Minibinder variants against the molybdopterin synthase catalytic subunit

Target, the molybdopterin synthase catalytic subunit from Bacillales: MNCEITRDPIKIEEVYQKVVRREAGAVTTFIGTVRELTHGKKTLYLEYEAYEAMAVKKLEQIIAEMKERWPGVQAAISHRIGRLEISDIAVAIAVSSPHRPEAYEANRYAIERIKEIVPIWKKEHWEDGEEWIGNQQGTKEYADGKPEEADLNE

Starting design, a 91-residue minibinder: DKESERLLRQLEQVAERLMKLMKALNAIEAKGKKRSPADKKELKRLEDLYEKEINKFWEIQRKLKKRHPNFANPYMQNDDDPDGSYLLRKR

Predicted starting complex, target first:
């Protein structure tokens, strides 16, 4: 299985080893970590949750999409859920390909697709509470461009 | 603005229902081979409800993104958001 939802700390080496191949001369990795600092309040820790069976199926779908778009790539994705502390690894994506461009392109595709279709819920725990801050109006800048998938699903 | 506040309240309500559904679904899945026929029927029912609620959740997010193109959903994992990006502020 090249993808997982796990409550254990992610072991980057294991994710990397899943994509090592004789014909692949490039491997890229993306490591998403828990950041410190939010709008005037210190985030103490994050809690991620998911319907695990469905989330795994969505990760499998993304890998299938990558292999269709870049037939020479192999990919592995591990996403951690449960309680995470600042700097813990939340997601690791490894992609191998014969040459560098595809490894970069497919890896970026993977993380953007995770944000689009994998329903992993986030709860932040603040100095003065565990609630998400919905009662404190918030609009985020979404750093990714406008993915073609999101536009087409409009 | 007031419409964005309304959409955020709706998003919160759906998120709360989804969290309850996820807990129930994961509890049944954890039984593995010990699931009874009743458990399997309940799993199917809850999966159908989860799908309906998640579609509602995405619709609300779509509306929020149209009003605020850089909106980052505070209930979803977002690797590009160091602070949770919970602000509805004019830039």
């Amino acid at each position: 299985m090249n993808c997982e939802i796990t409550r254990d700390p992610i072991k980057i080496e294991e994710v990397y080893q899943k994509v090592v191949r004789r014909e692949a001369g490039a491997v890229t990795t993306f490591i998403g970590t828990v950041r410190e600092l939010t709008h005037g309040k210190k985030t103490l820790y994050l809690e991620y949750e998911a319907y695990e069976a469905m989330a795994v199926k969505k990760l499998e779908q993304i890998i299938a999409e990558m292999k269709e778009r870049w037939p020479g790539v192999q990919a592995a994705i591990s996403h951690r859920i449960g309680r995470l502390e600042i700097s813990d690894i939340a997601v690791a994506i490894a992609v191998s390909s014969p040459h560098r461009p595809e490894a970069y392109e497919a890896n970026r595709y993977a993380i953007e697709r995770i944000k689009e279709i994998v329903p992993i819920w986030k709860k932040e725990h603040w100095e003065d509470g565990e609630e998400w801050i919905g009662n404190q109006q918030g609009t985020k800048e979404y750093a990714d461009g406008k993915p073609e998938e999101a536009d087409l699903n409009e | 603005d007031k419409e964005s506040e309304r959409l955020l309240r709706q998003l919160e309500q759906v998120a709360e229902r989804l969290m309850k559904l996820m807990k129930a679904l994961n509890a049944i899945e954890a039984k593995g081979k010990k699931r009874s026929p009743a458990d399997k029927k309940e799993l199917k029912r809850l999966e159908d409800l989860y799908e309906k609620e998640i579609n509602k959740f995405w619709e609300i997010q779509r509306k929020l993104k149209k009003r605020h193109p850089n909106f980052a959903n505070p209930y979803m994992q977002n690797d590009d958001d160091p602070d949770g990006s919970y602000l509805l502020r004019k830039r």

The site centres on W121, in a target strand, and Y51, in a target loop. The binder's two helices cover W121 with L18, M22, I54 and F57, and surround Y51 with M22, L25, E29, E47 and Y50. A short binder strand makes backbone hydrogen bonds from Y75 and Q77 to target K122 and I120, and binder D80 forms a salt bridge with target K115.

All structures and binding outcomes here are computed predictions, not measurements. Each mutant is built on and compared with the reference, the best design so far, which is initially the starting design.

1. M to E at position 22 makes computed binding go down. In the reference, this first-helix methionine lies against target E49, A50, Y51 and W121. The mutant cannot be placed reliably, so its contacts are unknown, but a carboxylate is probably a poor fit between two aromatic rings and beside an acidic residue. Methionine stays.

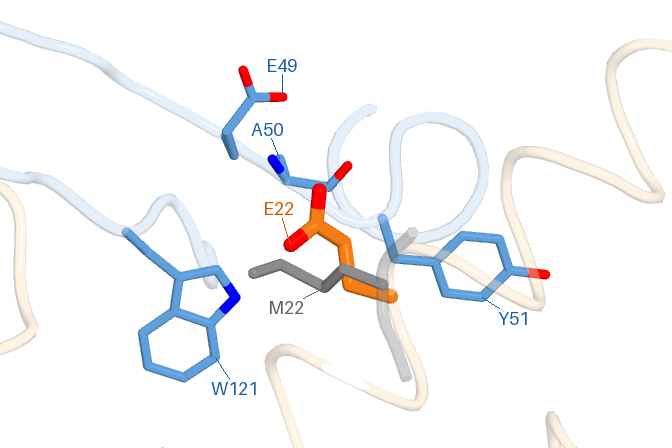
M to E at position 22, with the old side chain in gray, the new one in orange, and target E49, A50, Y51 and W121 in blue. The close-ups each come from a single predicted structure, whose polar contacts are dashed; the description keeps to bonds found in a majority of the models.

2. L to I at position 25 is inferior by the score and is dropped. The leucine rests on target Y51, while the mutant yields no trustworthy binding geometry. Both side chains are hydrophobic and equal in size, so shape may be the issue: isoleucine branches next to the backbone and suits a helix less well.

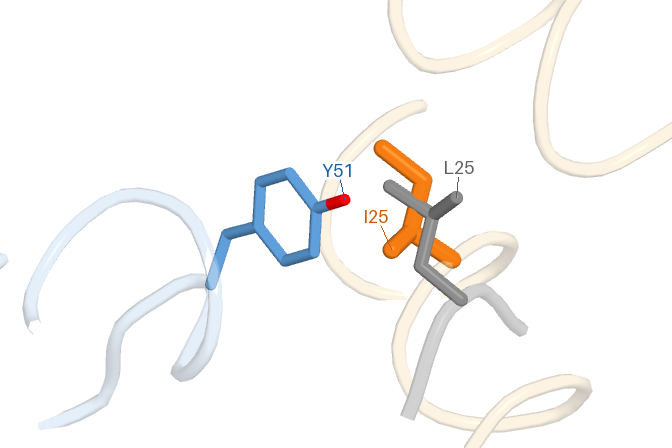
L to I at position 25, shown with target Y51.

3. L to F at position 8 leaves computed binding about the same. The leucine has no consistent partner, whereas the phenylalanine reaches target L152. As the binder shifts, its N26 meets target Y51 and its I54 leaves target W121. The exchange brings no net benefit, and the reference stands.

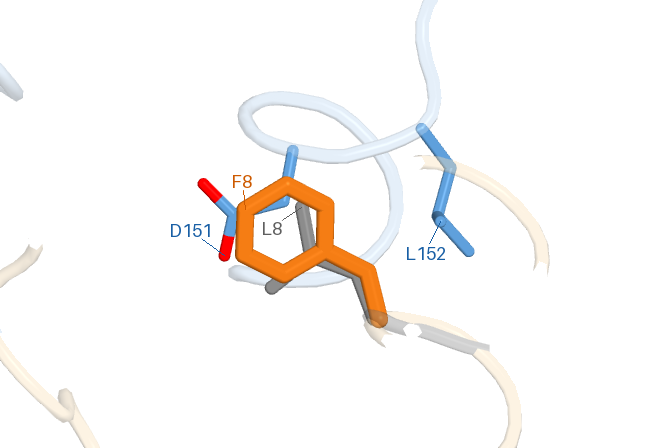
L to F at position 8 near target D151 and L152, with the old binder overlaid on the new pose.

4. With R to H at position 91, the mutant is level with the reference by the score. Neither side chain engages the target steadily from the end of the binder. The binder moves and its Y75 stops packing against target W121, at no evident cost. Arginine is retained.

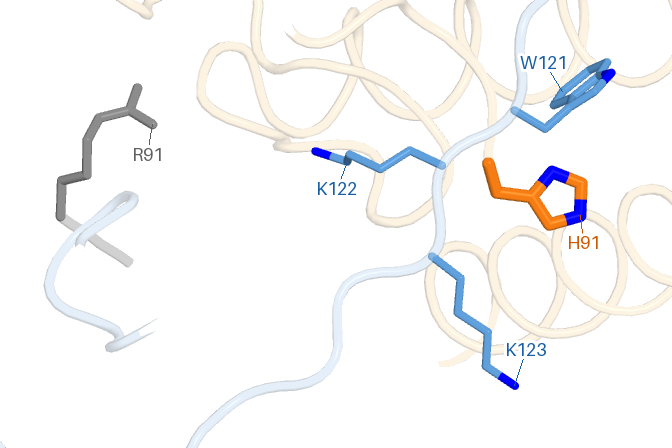
R to H at position 91 with target W121, K122 and K123, the old binder superimposed on the new pose.

5. E to Q at position 5 makes no appreciable difference to computed binding and is not kept. Charged or neutral, this first-helix residue has no lasting target contact. In the shifted pose, binder E29 touches target A53 and binder Q77 hydrogen-bonds to target H79, while binder Y75 comes away from target W121.

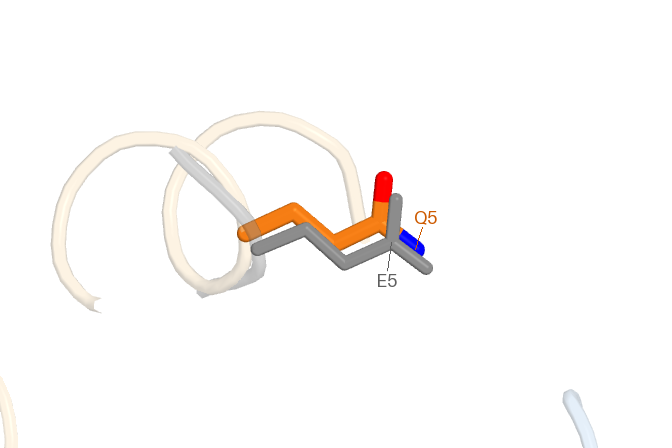
E to Q at position 5, with the old binder overlaid on the new pose and no target residue near enough to draw.

6. After E to Y at position 12, computed binding is essentially unchanged. The aromatic ring finds no regular partner, and neither does the glutamate. Binder Q77 loses both its packing and its backbone hydrogen bond with target I120, a loss the outcome does not reflect. The reference remains.

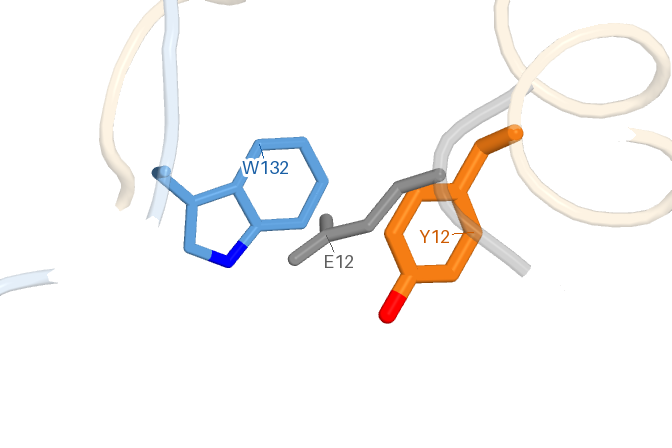
E to Y at position 12, shown with target W132.

7. D to R at position 80 scores about even with the reference. Reversing the charge in this loop removes the salt bridge to target K115 and supplies no steady replacement. Hydrogen bonds from binder Y50 to target W121 and from binder Q77 to target I120 also disappear. New packing of binder M19 and N26 against target E49 and E52, respectively, may compensate. Aspartate stays.

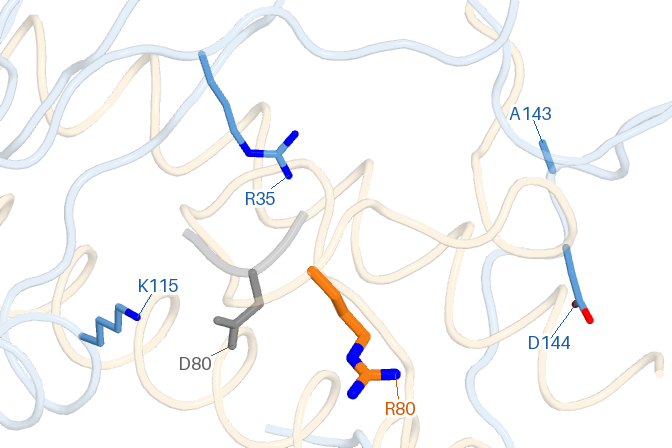
D to R at position 80, with target R35, K115, A143 and D144.

8. I to L at position 54 sends computed binding up sharply, and this mutant becomes the reference. The isoleucine, in the second helix, touches target P119 and W121, whereas the leucine keeps only P119. The binder also shifts, and its E51 gains a salt bridge with target K58. Leucine branches farther from the backbone and favors helices, so it may seat this helix better, although its own contacts do not explain so large a gain.

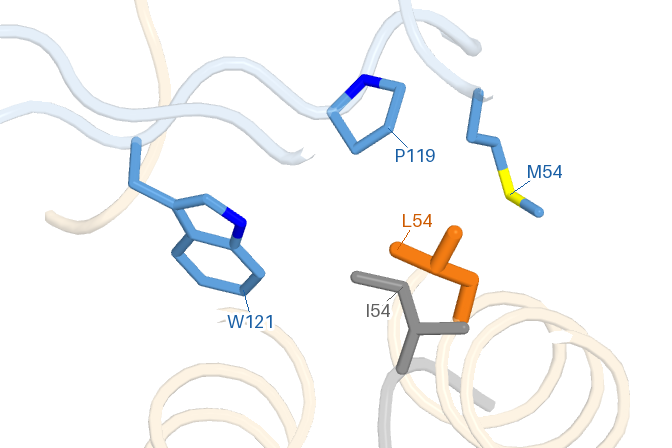
I to L at position 54, with target M54, P119 and W121.

9. W to I at position 58 is superior by the score and is carried forward alongside L54. The tryptophan, one helical turn from L54, lies against target E116 and I117, and the isoleucine against I117 alone. Binder Q61 gains a hydrogen bond to the backbone of target E116, while binder E29 loses its hydrogen bond to target Y51. The smaller side chain plausibly preserves the hydrophobic contact while letting the helix settle closer.

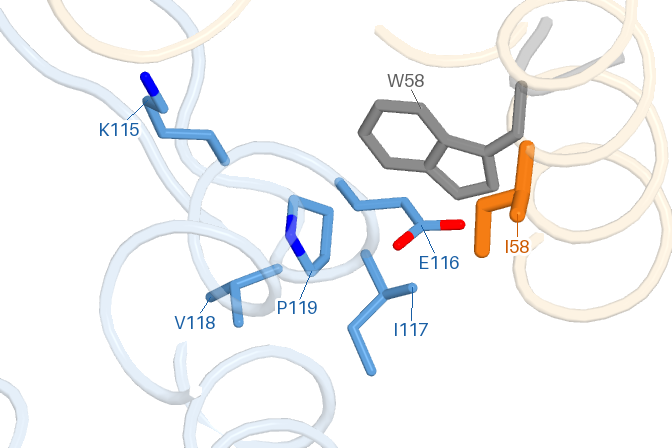
W to I at position 58, beside the target stretch from K115 to P119.

10. R to L at position 89 has little effect on computed binding. The arginine, in the binder's tail, only grazes target W132, whereas the leucine nestles against target K122, K123 and I133. The backbone hydrogen bond between binder Q77 and target I120 is lost, perhaps offsetting the added packing. The change is set aside.

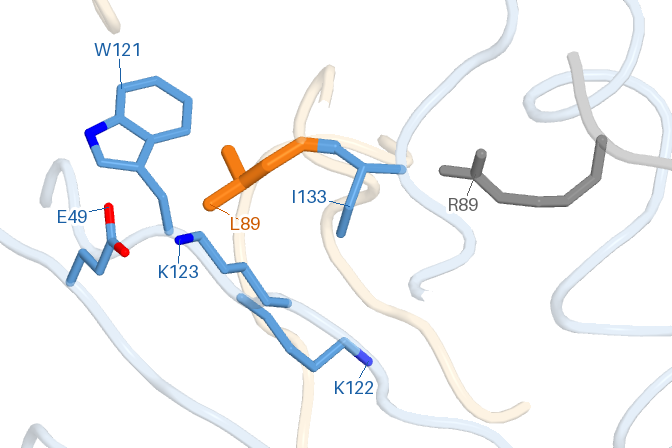
R to L at position 89 with target E49, W121, K122, K123 and I133, the old binder overlaid on the new pose.

11. The mutant with M to I at position 76 is neither superior nor inferior by the score. This strand residue keeps its contact with target W121 and trades target P119 for K115. Isoleucine is hydrophobic and well suited to strands, which may be why it is tolerated. The reference keeps methionine.

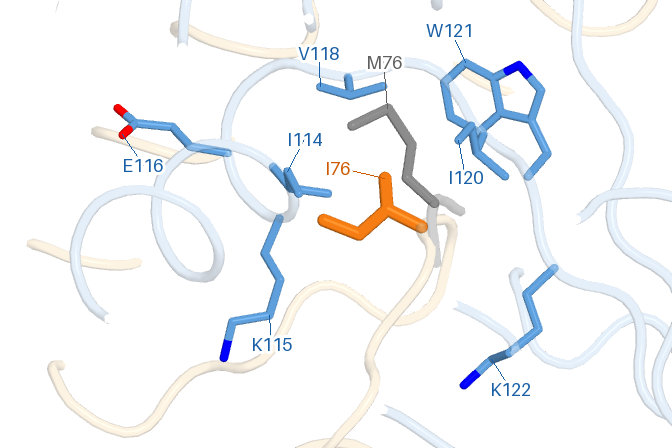
M to I at position 76, with target residues including K115, I120 and W121.

12. K to T at position 90 leaves computed binding roughly where it is. The lysine has no stable partner, and the threonine merely brushes target K123. Binder Y75 loses its backbone hydrogen bond to target K122 without an apparent penalty. The change is not adopted.

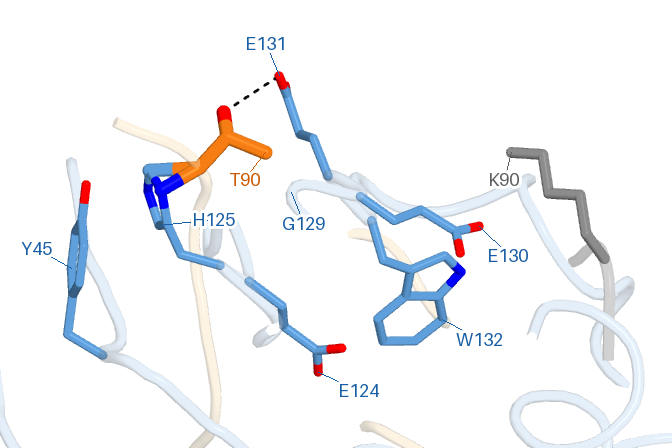
K to T at position 90 with target residues including Y45, E124, H125 and W132, the old binder superimposed on the new pose.

13. With D to W at position 79, computed binding goes up, and the change joins L54 and I58 in the reference. The loop aspartate forms a salt bridge with target K115. The tryptophan instead packs among target F30, G32, H79, V91, I114 and K115, and hydrogen-bonds to that histidine. Binder Q77 adds hydrogen bonds to the backbone of target I114 and V118, and binder N78 adds one to target K122. Filling this largely hydrophobic pocket probably outweighs the lost charge pair and anchors the neighbouring residues.

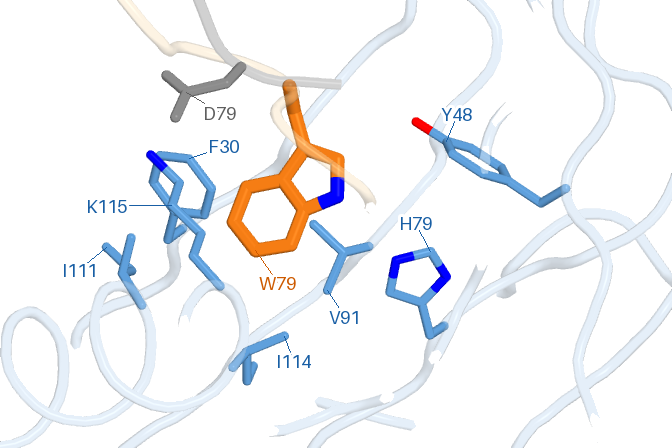
D to W at position 79 among target F30, Y48, H79, V91, I111, I114 and K115, with the old binder overlaid on the new pose.

14. M to K at position 19 is comparable to the reference by the score. The first-helix methionine leans on target W121, while the lysine makes only a glancing contact with target I133. Other binder residues also cover W121, which may make this methionine dispensable. The reference is unchanged.

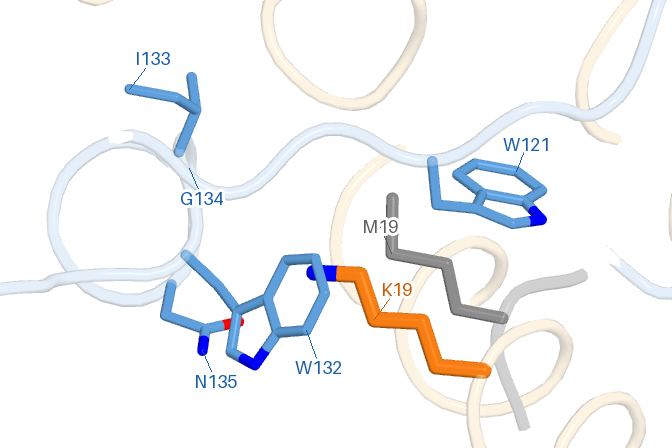
M to K at position 19, with target W121 and W132 through N135.

15. D to G at position 83 keeps computed binding about level. The loop gives up a salt bridge with target R35, and the glycine only skims R35 and K122 of the target. Binder W79 gains contact with target I111, while binder D81 stops packing against target K115. The R35 bridge appears not to be essential, but aspartate is retained.

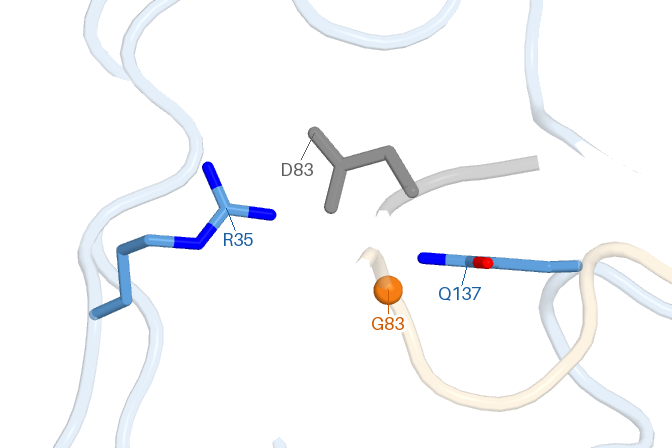
D to G at position 83 with target R35 and Q137, the old binder superimposed on the new pose.

16. For K to R at position 90, computed binding is much the same. In the current reference the lysine lightly touches target W132, Q136 and E141. The arginine keeps the positive charge but holds no steady contact, and binder D81 loses its packing against target K115. Lysine stays.

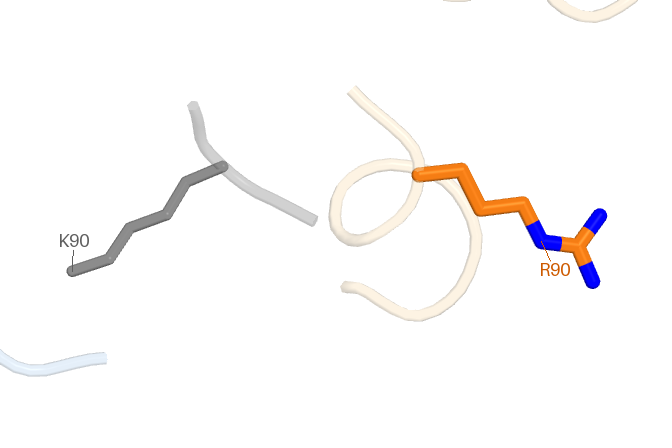
K to R at position 90, with the old binder overlaid on the new pose and no target residue within drawing range.

17. E to H at position 16 gives a mutant on a par with the reference by the score. The pose shifts, but neither side chain at this first-helix position meets the target consistently, which fits the neutral result. The change is not carried forward.

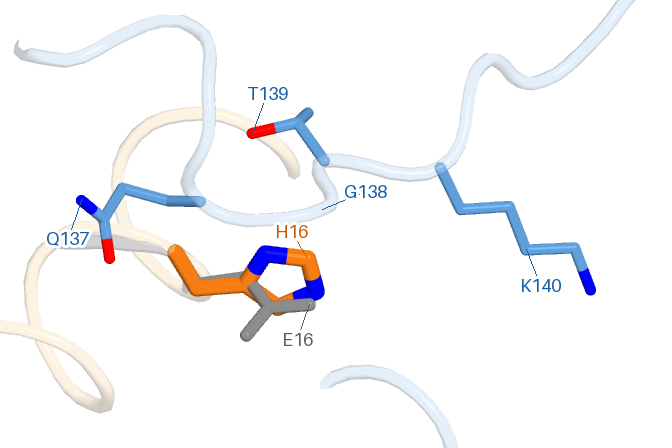
E to H at position 16 with target Q137 through K140, the old binder superimposed on the new pose.

18. R to E at position 91 moves computed binding neither clearly up nor down, so arginine remains. The arginine has marginal contact with target E141 and D151, and the glutamate has no persistent partner. With histidine also tolerated here, the terminal side chain's charge seems to matter little.

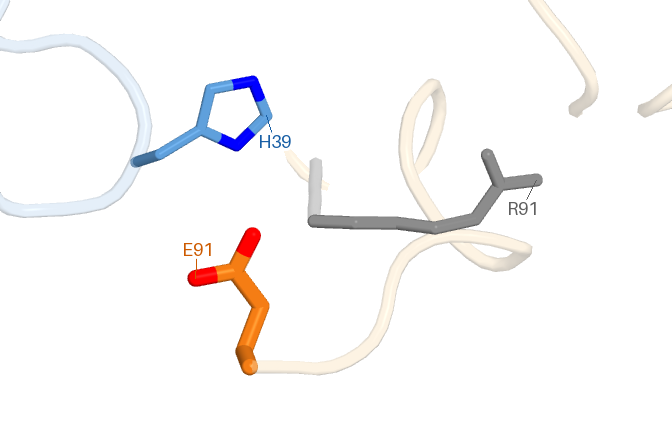
R to E at position 91 with target H39, the old binder overlaid on the new pose.

The best design overall combines I to L at position 54, W to I at position 58 and D to W at position 79. It is far superior to the starting design by the score, and its interface is predicted with confidence.

Final design: DKESERLLRQLEQVAERLMKLMKALNAIEAKGKKRSPADKKELKRLEDLYEKELNKFIEIQRKLKKRHPNFANPYMQNWDDPDGSYLLRKR

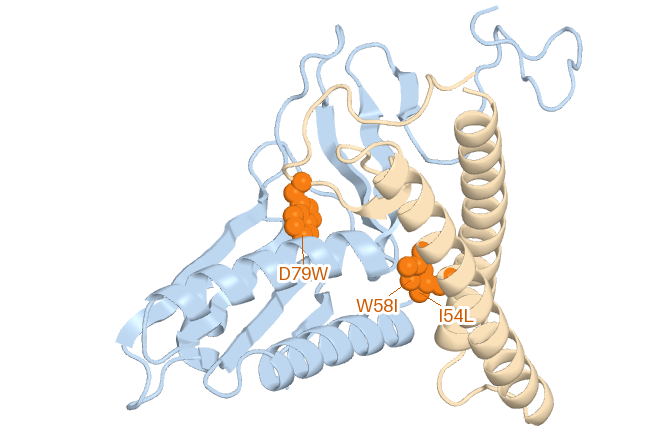
The whole final complex, with the target in pale blue, the binder in pale orange and the side chains that differ from the start as orange spheres.

The predictions favor a binder that covers target W121 and Y51 with hydrophobic side chains, here L18, M22, L25, Y50 and F57. Of these, only M22 and L25 are varied, and glutamate at 22 and isoleucine at 25 are the changes to avoid. On the second helix, aliphatic side chains of suitable shape are preferred: leucine over isoleucine at 54, against target P119, and isoleucine over tryptophan at 58, against target I117. Binder E51 and Q61 add polar contacts beside them.

In the modelled complex, binder Y75 and Q77 pair with the target strand, and position 76 between them accepts methionine or isoleucine. Just beyond, the predictions favor tryptophan at 79, a large ring that can also hydrogen-bond, in the pocket lined by target F30, H79, V91 and I114. The individual salt bridges from binder positions 80 and 83 appear dispensable, and the changes tried early in the first helix and in the tail bring no predicted gain, even when they add contacts.